How can a nanobody grip a patch of protein where strands bearing valine, leucine and isoleucine run beside more polar loops and the end of a helix? That is the problem posed by this site on acylphosphatase from Heteroconchia.

The target sequence is: MTDYPNYTDPSRFLSVDFEIVGLVQGVFFRKYALHAANKLGVTGWIKNTRTGGITGNIQGDKGRVALMKEWLCTVGSPQCVILACKFSNERELINLDHHHFTISPSDW

The starting nanobody is: QLQLVESGGGLVQAGGSLRLSCTASGSTIIMGWFRQGPGKEREFVAVINTVDGRTYYVDSVKGRFTISRDNAKNTLYLQMNSLKSEDTAVYYCAAVGRRRQQAKYWGKGTRVTVSS

Computed backbone of the complex, before any changes:
């Protein structure tokens, strides 16, 4: 009887992309998001979009990602106004793709 | 409590135009349009800052759709030109009220069908 490769452990981490719509540029949203991500222990990236919104990715422990999703949708920076948020491309990871949470350069 | 009432949806040929309206019952700081196509999640279309007039659009509608507001009538508009079949959706008006809590409000939606 042949051994097939060792069973790998179930994925430990979650990765999800996000988009935030609202009055979210020019209000330090990304700076506050960096602090929130570091406090919660999630990695990924965030940037402004040319459409006036915010987009990014968060990765980490599934419970911590859930807390960061809540922060992105309901808290934000003090001066922001969040109209809607959307999460997409959710996938499980064995290893994180990002080791830090970073503010990425804008596309313009 | 803010109420949002949409109107102006209907059936239109591809390449045609349609104007949606949304009347708000009170003051807002932001208003916008979202849409939900068959079997799809609701997606952002356009938003206007009702204080300073700045507007933002999803890339797929840029140059074809124009969001605007008539402050005197508390009415938001979406002028949709050069319509495509992929624009078929229920269009929802959304707003954040000016109150301290900045509560979010959604209309019931208005259906737009673009035929080939």
């Amino acid at each position: 009887m042949t051994d097939y490769p060792n069973y790998t452990d179930p994925s430990r981490f979650l990765s999800v992309d996000f988009e935030i719509v609202g009055l979210v540029q020019g209000v330090f949203f990304r700076k506050y998001a960096l602090h929130a991500a570091n406090k919660l222990g999630v990695t990924g990236w965030i940037k402004n979009t040319r459409t006036g919104g915010i987009t990014g990715n968060i990765q980490g422990d599934k419970g911590r990602v859930a807390l960061m999703k809540e922060w992105l949708c309901t808290v934000g920076s003090p001066q922001c106004v969040i109209l809607a948020c959307k999460f997409s491309n959710e996938r499980e990871l064995i290893n994180l793709d990002h080791h830090h949470f970073t503010i990425s350069p804008s596309d313009w | 409590q803010l109420q949002l009432v949409e109107s102006g949806g209907g059936l239109v040929q591809a390449g045609g135009s349609l104007r949606l309206s949304c009347t708000a019952s009170g003051s807002t700081i932001i208003m916008g349009w979202f849409r939900q196509g068959p079997g799809k999640e609701r997606e952002f279309v356009a938003v206007i800052n009702t204080v300073d007039g700045r507007t933002y659009y999803v890339d797929s509608v840029k140059g074809r759709f124009t969001i605007s507001r008539d402050n005197a009538k508390n009415t938001l508009y979406l002028q949709m030109n050069s319509l495509k079949s992929e624009d078929t959706a229920v269009y929802y008006c959304a707003a954040v009220g000016r109150r301290r809590q900045q509560a979010k409000y959604w209309g019931k939606g208005t259906r737009v069908t673009v035929s080939s």

Residues are numbered sequentially along each chain, not by an antibody scheme. Every structure and every rise or fall in binding is a computed prediction, unchecked by experiment. Each trial edits the best design so far, called the reference, which is initially the starting nanobody.

Trial 1. Binder G32 only grazes target L83. What does G32R do?

Result: The predicted loss is large, and the variant cannot be placed reliably on the target. A long, charged side chain probably has no room where glycine sat.

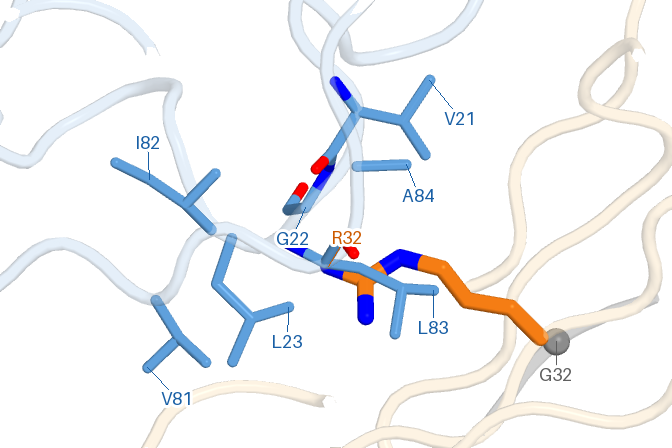
G32R near target V21 and L83, with the old residue gray, the new one orange and the target's residues blue. Only one of the repeated predictions is pictured each time, with dashes for its possible hydrogen bonds; the text follows the consensus of the predictions, so the two can differ.

Trial 2. Binder Q101 makes no lasting contact with the target. How does Q101R fare?

Result: Predicted affinity is higher, and this variant becomes the reference. R101 hydrogen-bonds to the backbone of target loop residues Q79 and C80, while binder K104 loses its bonds to the backbone of target C73 and I82. Arginine's reach and hydrogen-bond donors plausibly suit the loop's carbonyls well enough to outweigh that cost.

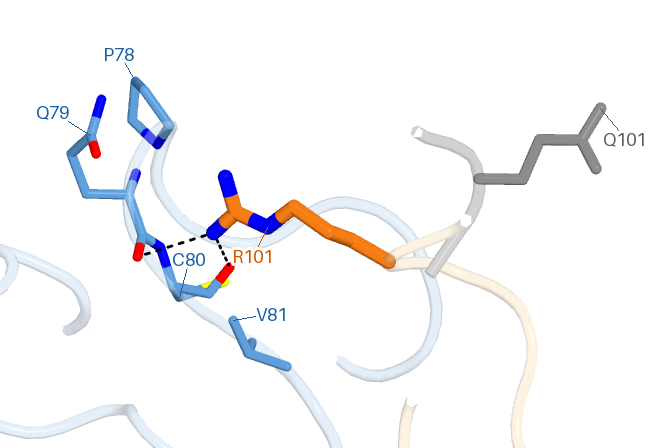
Q101R with target P78, Q79, C80 and V81.

Trial 3. Binder Y56 rests against target T51 and G52. What follows from Y56R?

Result: The edit is computed to be strongly unfavorable. R56 only brushes T51. Lost packing may contribute, as may a positive charge brought toward target R50.

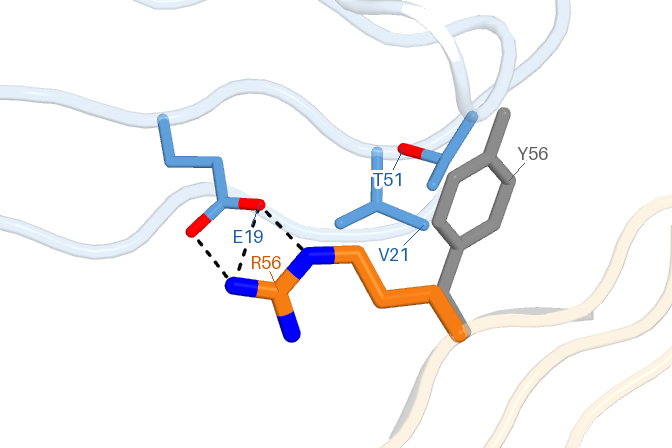
Y56R with target E19, V21 and T51.

Trial 4. Binder A94 sits against target L83. What is the effect of A94W?

Result: The variant is predicted to bind far worse, and no dependable complex emerges. An indole ring likely overfills a space that suits a methyl group.

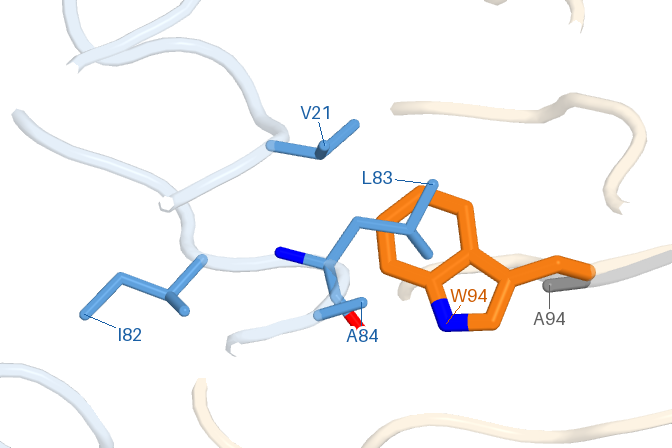
A94W with target V21, I82, L83 and A84.

Trial 5. Binder G32 lies just within reach of target L83. What happens with the nonpolar edit G32L?

Result: Predicted affinity is much lower, with the binder's position uncertain. Since leucine fails as arginine does, size seems a better explanation than charge.

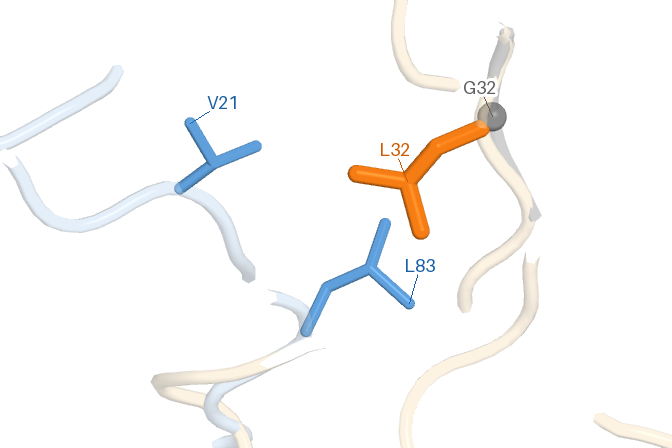
G32L with target V21 and L83.

Trial 6. Binder V96 contacts target strand residues V81 and L83. How does V96L compare?

Result: The predicted effect is strongly negative, leaving no trustworthy binding geometry. Leucine is also hydrophobic, so its extra length or different branching probably spoils the fit.

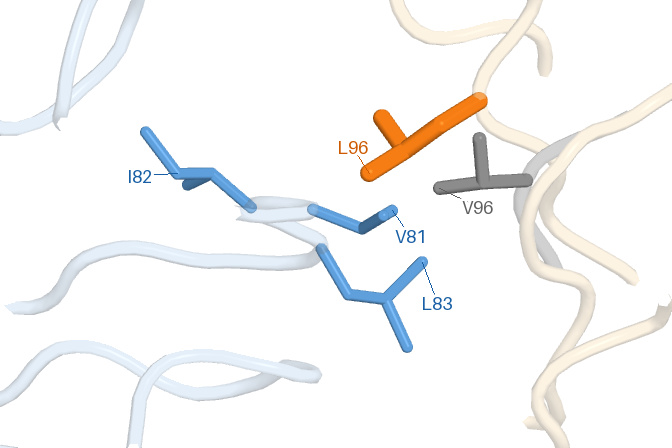
V96L with target V81, I82 and L83.

Trial 7. Binder Y56 meets target T51 and G52, and binder K104 lies along target I82 and L83. What does Y56N+K104R do?

Result: The pair brings a predicted gain, and both edits join Q101R in the reference. N56 touches T51 but not G52. R104 keeps lysine's packing and hydrogen-bonds to the backbone of target C73, in the helix. That bond may explain the gain, but neither edit is tested alone.

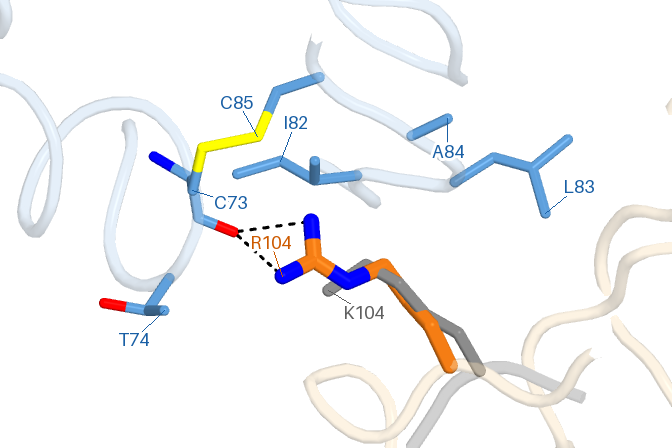
K104R with target C73, I82 and L83.

Trial 8. Binder G32 has only a glancing contact with target L83. What comes of adding a methyl group through G32A?

Result: The predicted loss is large. A32 still hardly reaches L83, but the binder shifts. Binder R54 gains a hydrogen bond to target Q25, and binder R104 bonds to the backbone of target I82. Meanwhile binder F34 leaves target V21, and binder A94 and V96 leave L83. Even a methyl apparently disturbs the hydrophobic fit more than the new bonds can repay.

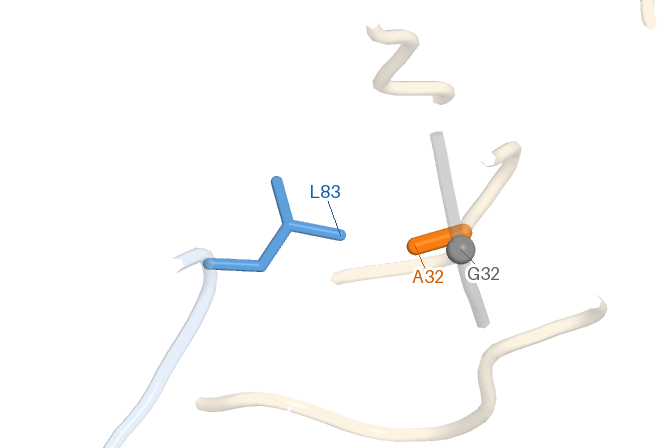
G32A with target L83.

Trial 9. Binder I29 leans on target V81, and binder I30 on target G22, L23 and L83. How does I29M+I30W fare?

Result: Together the edits are computed to be highly unfavorable, and the binder finds no convincing placement. Tryptophan's bulk, methionine's flexibility or both could be responsible.

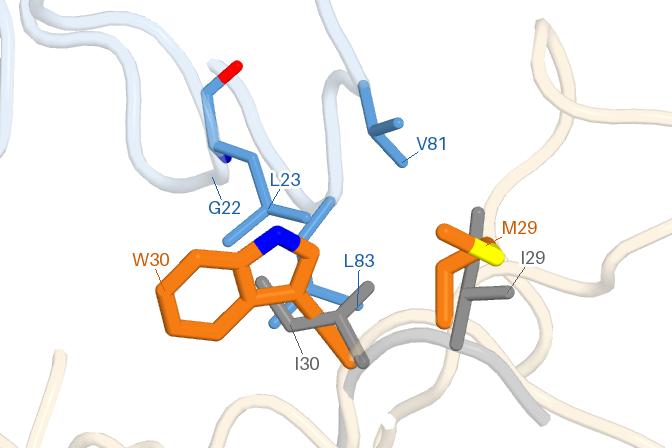
I29M+I30W with target G22, L23, V81 and L83.

Trial 10. Binder M31 makes marginal contact with target L83. What does M31F change?

Result: Predicted affinity is far lower, and the complex cannot be modelled with confidence. So faint a contact does not explain this, though a rigid ring might displace neighboring binder residues.

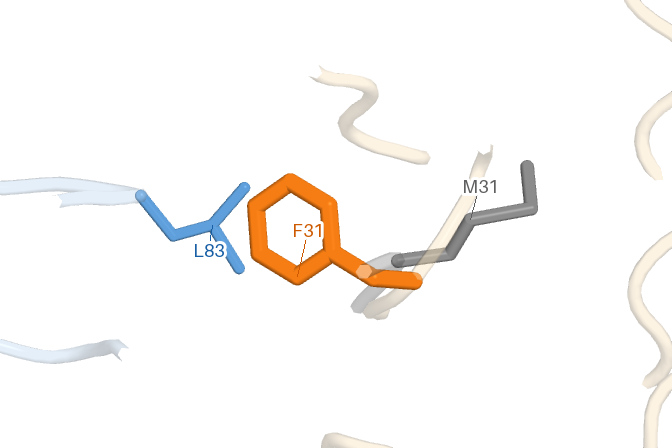
M31F with target L83.

Trial 11. Binder V96 nestles against target V81 and L83. What happens with the aromatic edit V96Y?

Result: This variant is predicted to bind much worse, with no settled orientation. Taken with V96L, it suggests there is little room beyond a valine.

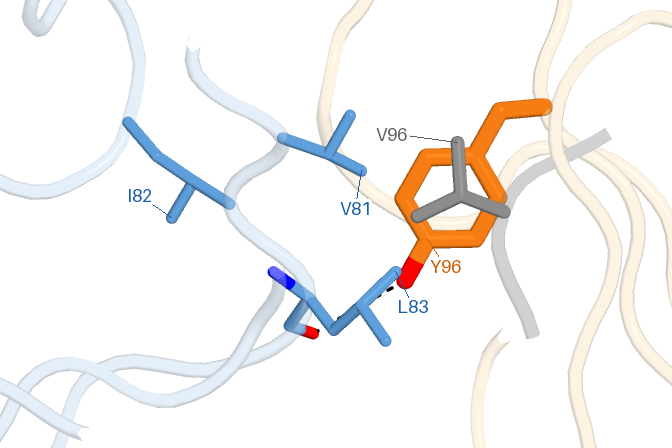
V96Y with target V81, I82 and L83.

Trial 12. Binder R104 bonds to the backbone of target C73 and lies across target I82 and L83. What is the effect of R104M?

Result: A large predicted loss follows, with no reliable contacts to inspect. Methionine offers a flexible chain but no charge or side-chain donor, so packing alone is probably insufficient.

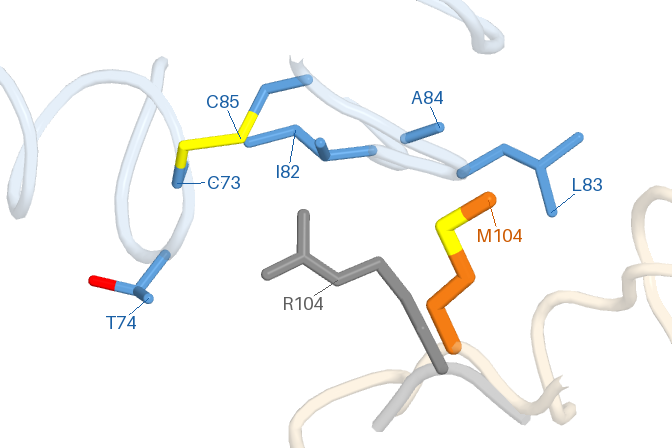
R104M with target C73, I82 and L83.

Trial 13. R104E reverses the charge of the binder residue touching target C73, I82 and L83. How does it compare?

Result: The predicted effect is sharply negative, and the binding mode is unresolved. A carboxylate cannot donate a hydrogen bond and would likely be repelled by backbone carbonyl oxygens.

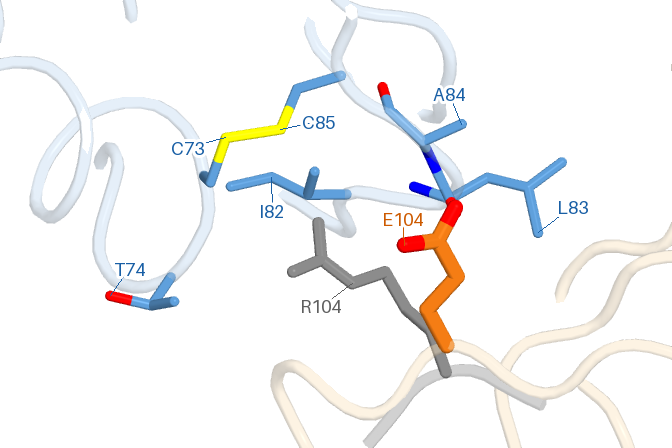
R104E with target C73, T74, I82 and L83.

Trial 14. R104F puts a phenyl ring where the binder's arginine meets target C73, I82 and L83. What follows?

Result: Predicted affinity is much lower, and no clear arrangement of the partners emerges. The ring is flat like arginine's tip, but presumably cannot replace its polar interactions.

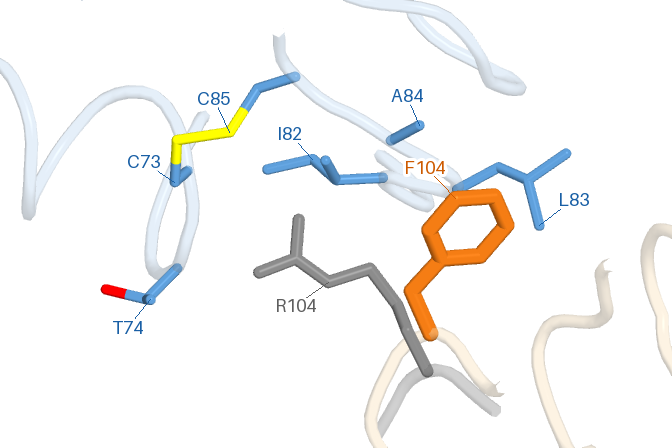
R104F with target C73, I82, L83 and A84.

Trial 15. Binder Q102 skims target T74, in the helix. What does Q102Y do?

Result: The edit is computed to be favorable and enters the reference. Y102 has no persistent target contact, although elsewhere the backbone of binder R42 gains a hydrogen bond to target K86. The benefit may be indirect, since local contacts do not account for it.

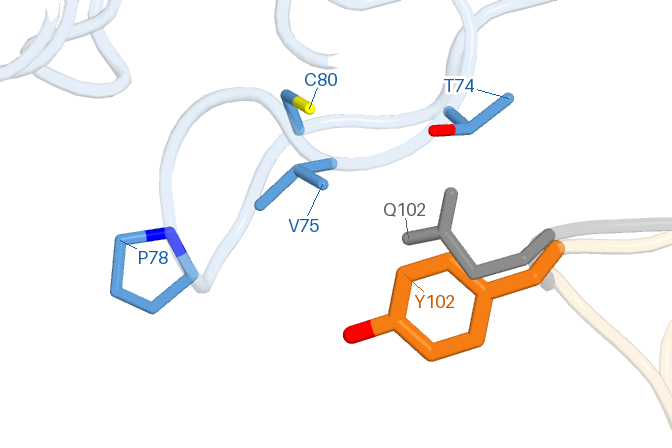
Q102Y with target T74, V75, P78 and C80.

Trial 16. Binder R100 does not consistently touch the target. How does R100N fare?

Result: The variant is predicted to bind better and becomes the reference. N100 likewise has no stable target partner, and the bond between binder R42 and target K86 disappears. The contacts leave this gain unexplained.

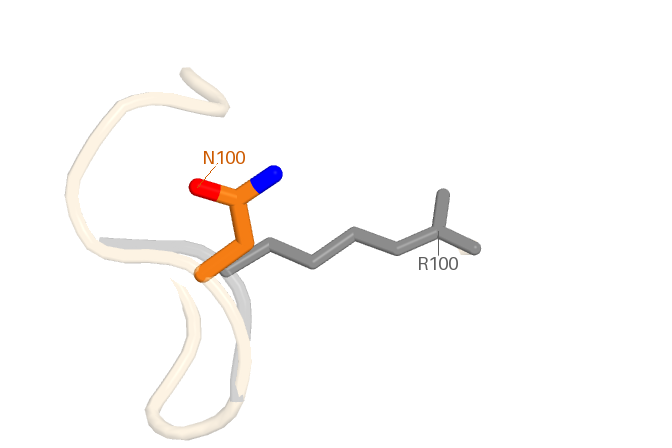
R100N, with no target residue near enough to be drawn.

Trial 17. Binder R104 still engages target C73, I82 and L83. What happens with R104W?

Result: The predicted loss is large, and the binder's placement becomes doubtful. Tryptophan can donate a hydrogen bond, but its rigid, neutral ring is probably a poor substitute for a flexible, positive side chain.

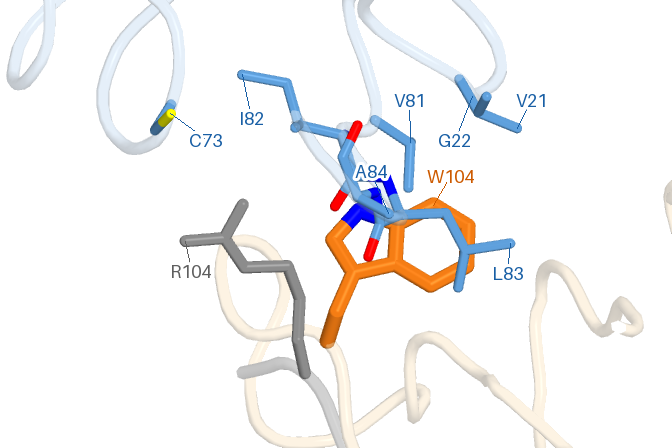
R104W with target C73, V81, I82 and L83.

Trial 18. Binder N56 rests on target T51. What comes of N56L, which is similar in size but nonpolar?

Result: The predicted effect is strongly negative. Yet L56 contacts both target T51 and G52, and binder E41 gains a salt bridge with target K86. These contacts do not explain the loss, a reminder that added contacts need not raise predicted affinity.

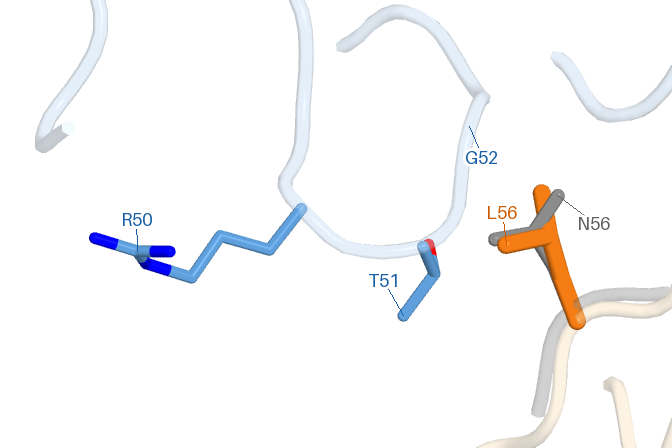
N56L with target R50, T51 and G52.

The best design overall is the reference from trial 16. It carries Y56N+R100N+Q101R+Q102Y+K104R and is predicted to bind far better than the start.

Its sequence is: QLQLVESGGGLVQAGGSLRLSCTASGSTIIMGWFRQGPGKEREFVAVINTVDGRTNYVDSVKGRFTISRDNAKNTLYLQMNSLKSEDTAVYYCAAVGRRNRYARYWGKGTRVTVSS

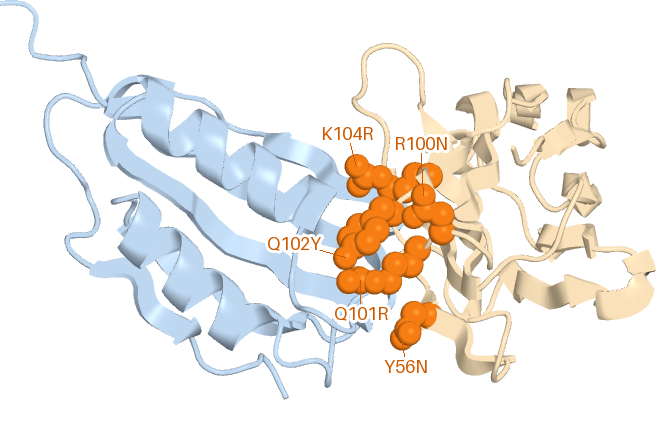
The whole final complex, with the target pale blue, the binder pale orange and side chains that differ from the start as orange spheres.

For this target, the predictions favor a close hydrophobic fit around L83 and the neighboring strand residues. Binder I30, F34, A94 and V96 meet L83. Around them, binder I29 covers target V81, binder F44 and V47 cover target V21, and binder W106 covers target A84. The binder does best with glycine at 32, alanine at 94 and valine at 96, and with I29, I30 and M31 left alone. Added bulk is the thing to avoid here, since every enlargement tried brings a large predicted loss.

Beside that patch, the predictions favor long, positive hydrogen-bond donors that reach the target's backbone. In the final model, binder R101 bonds to target P78 and C80, and binder R104 to target C73. Lysine is workable at 104, whereas methionine, glutamate and the aromatics tried are strongly disfavored.

Toward the target's R50 and T51 loop, binder D59 forms a salt bridge with R50. Binder position 56 accepts asparagine or tyrosine, but not arginine or leucine. The predictions also favor asparagine at binder position 100 and tyrosine at 102, although neither holds a steady contact with the target.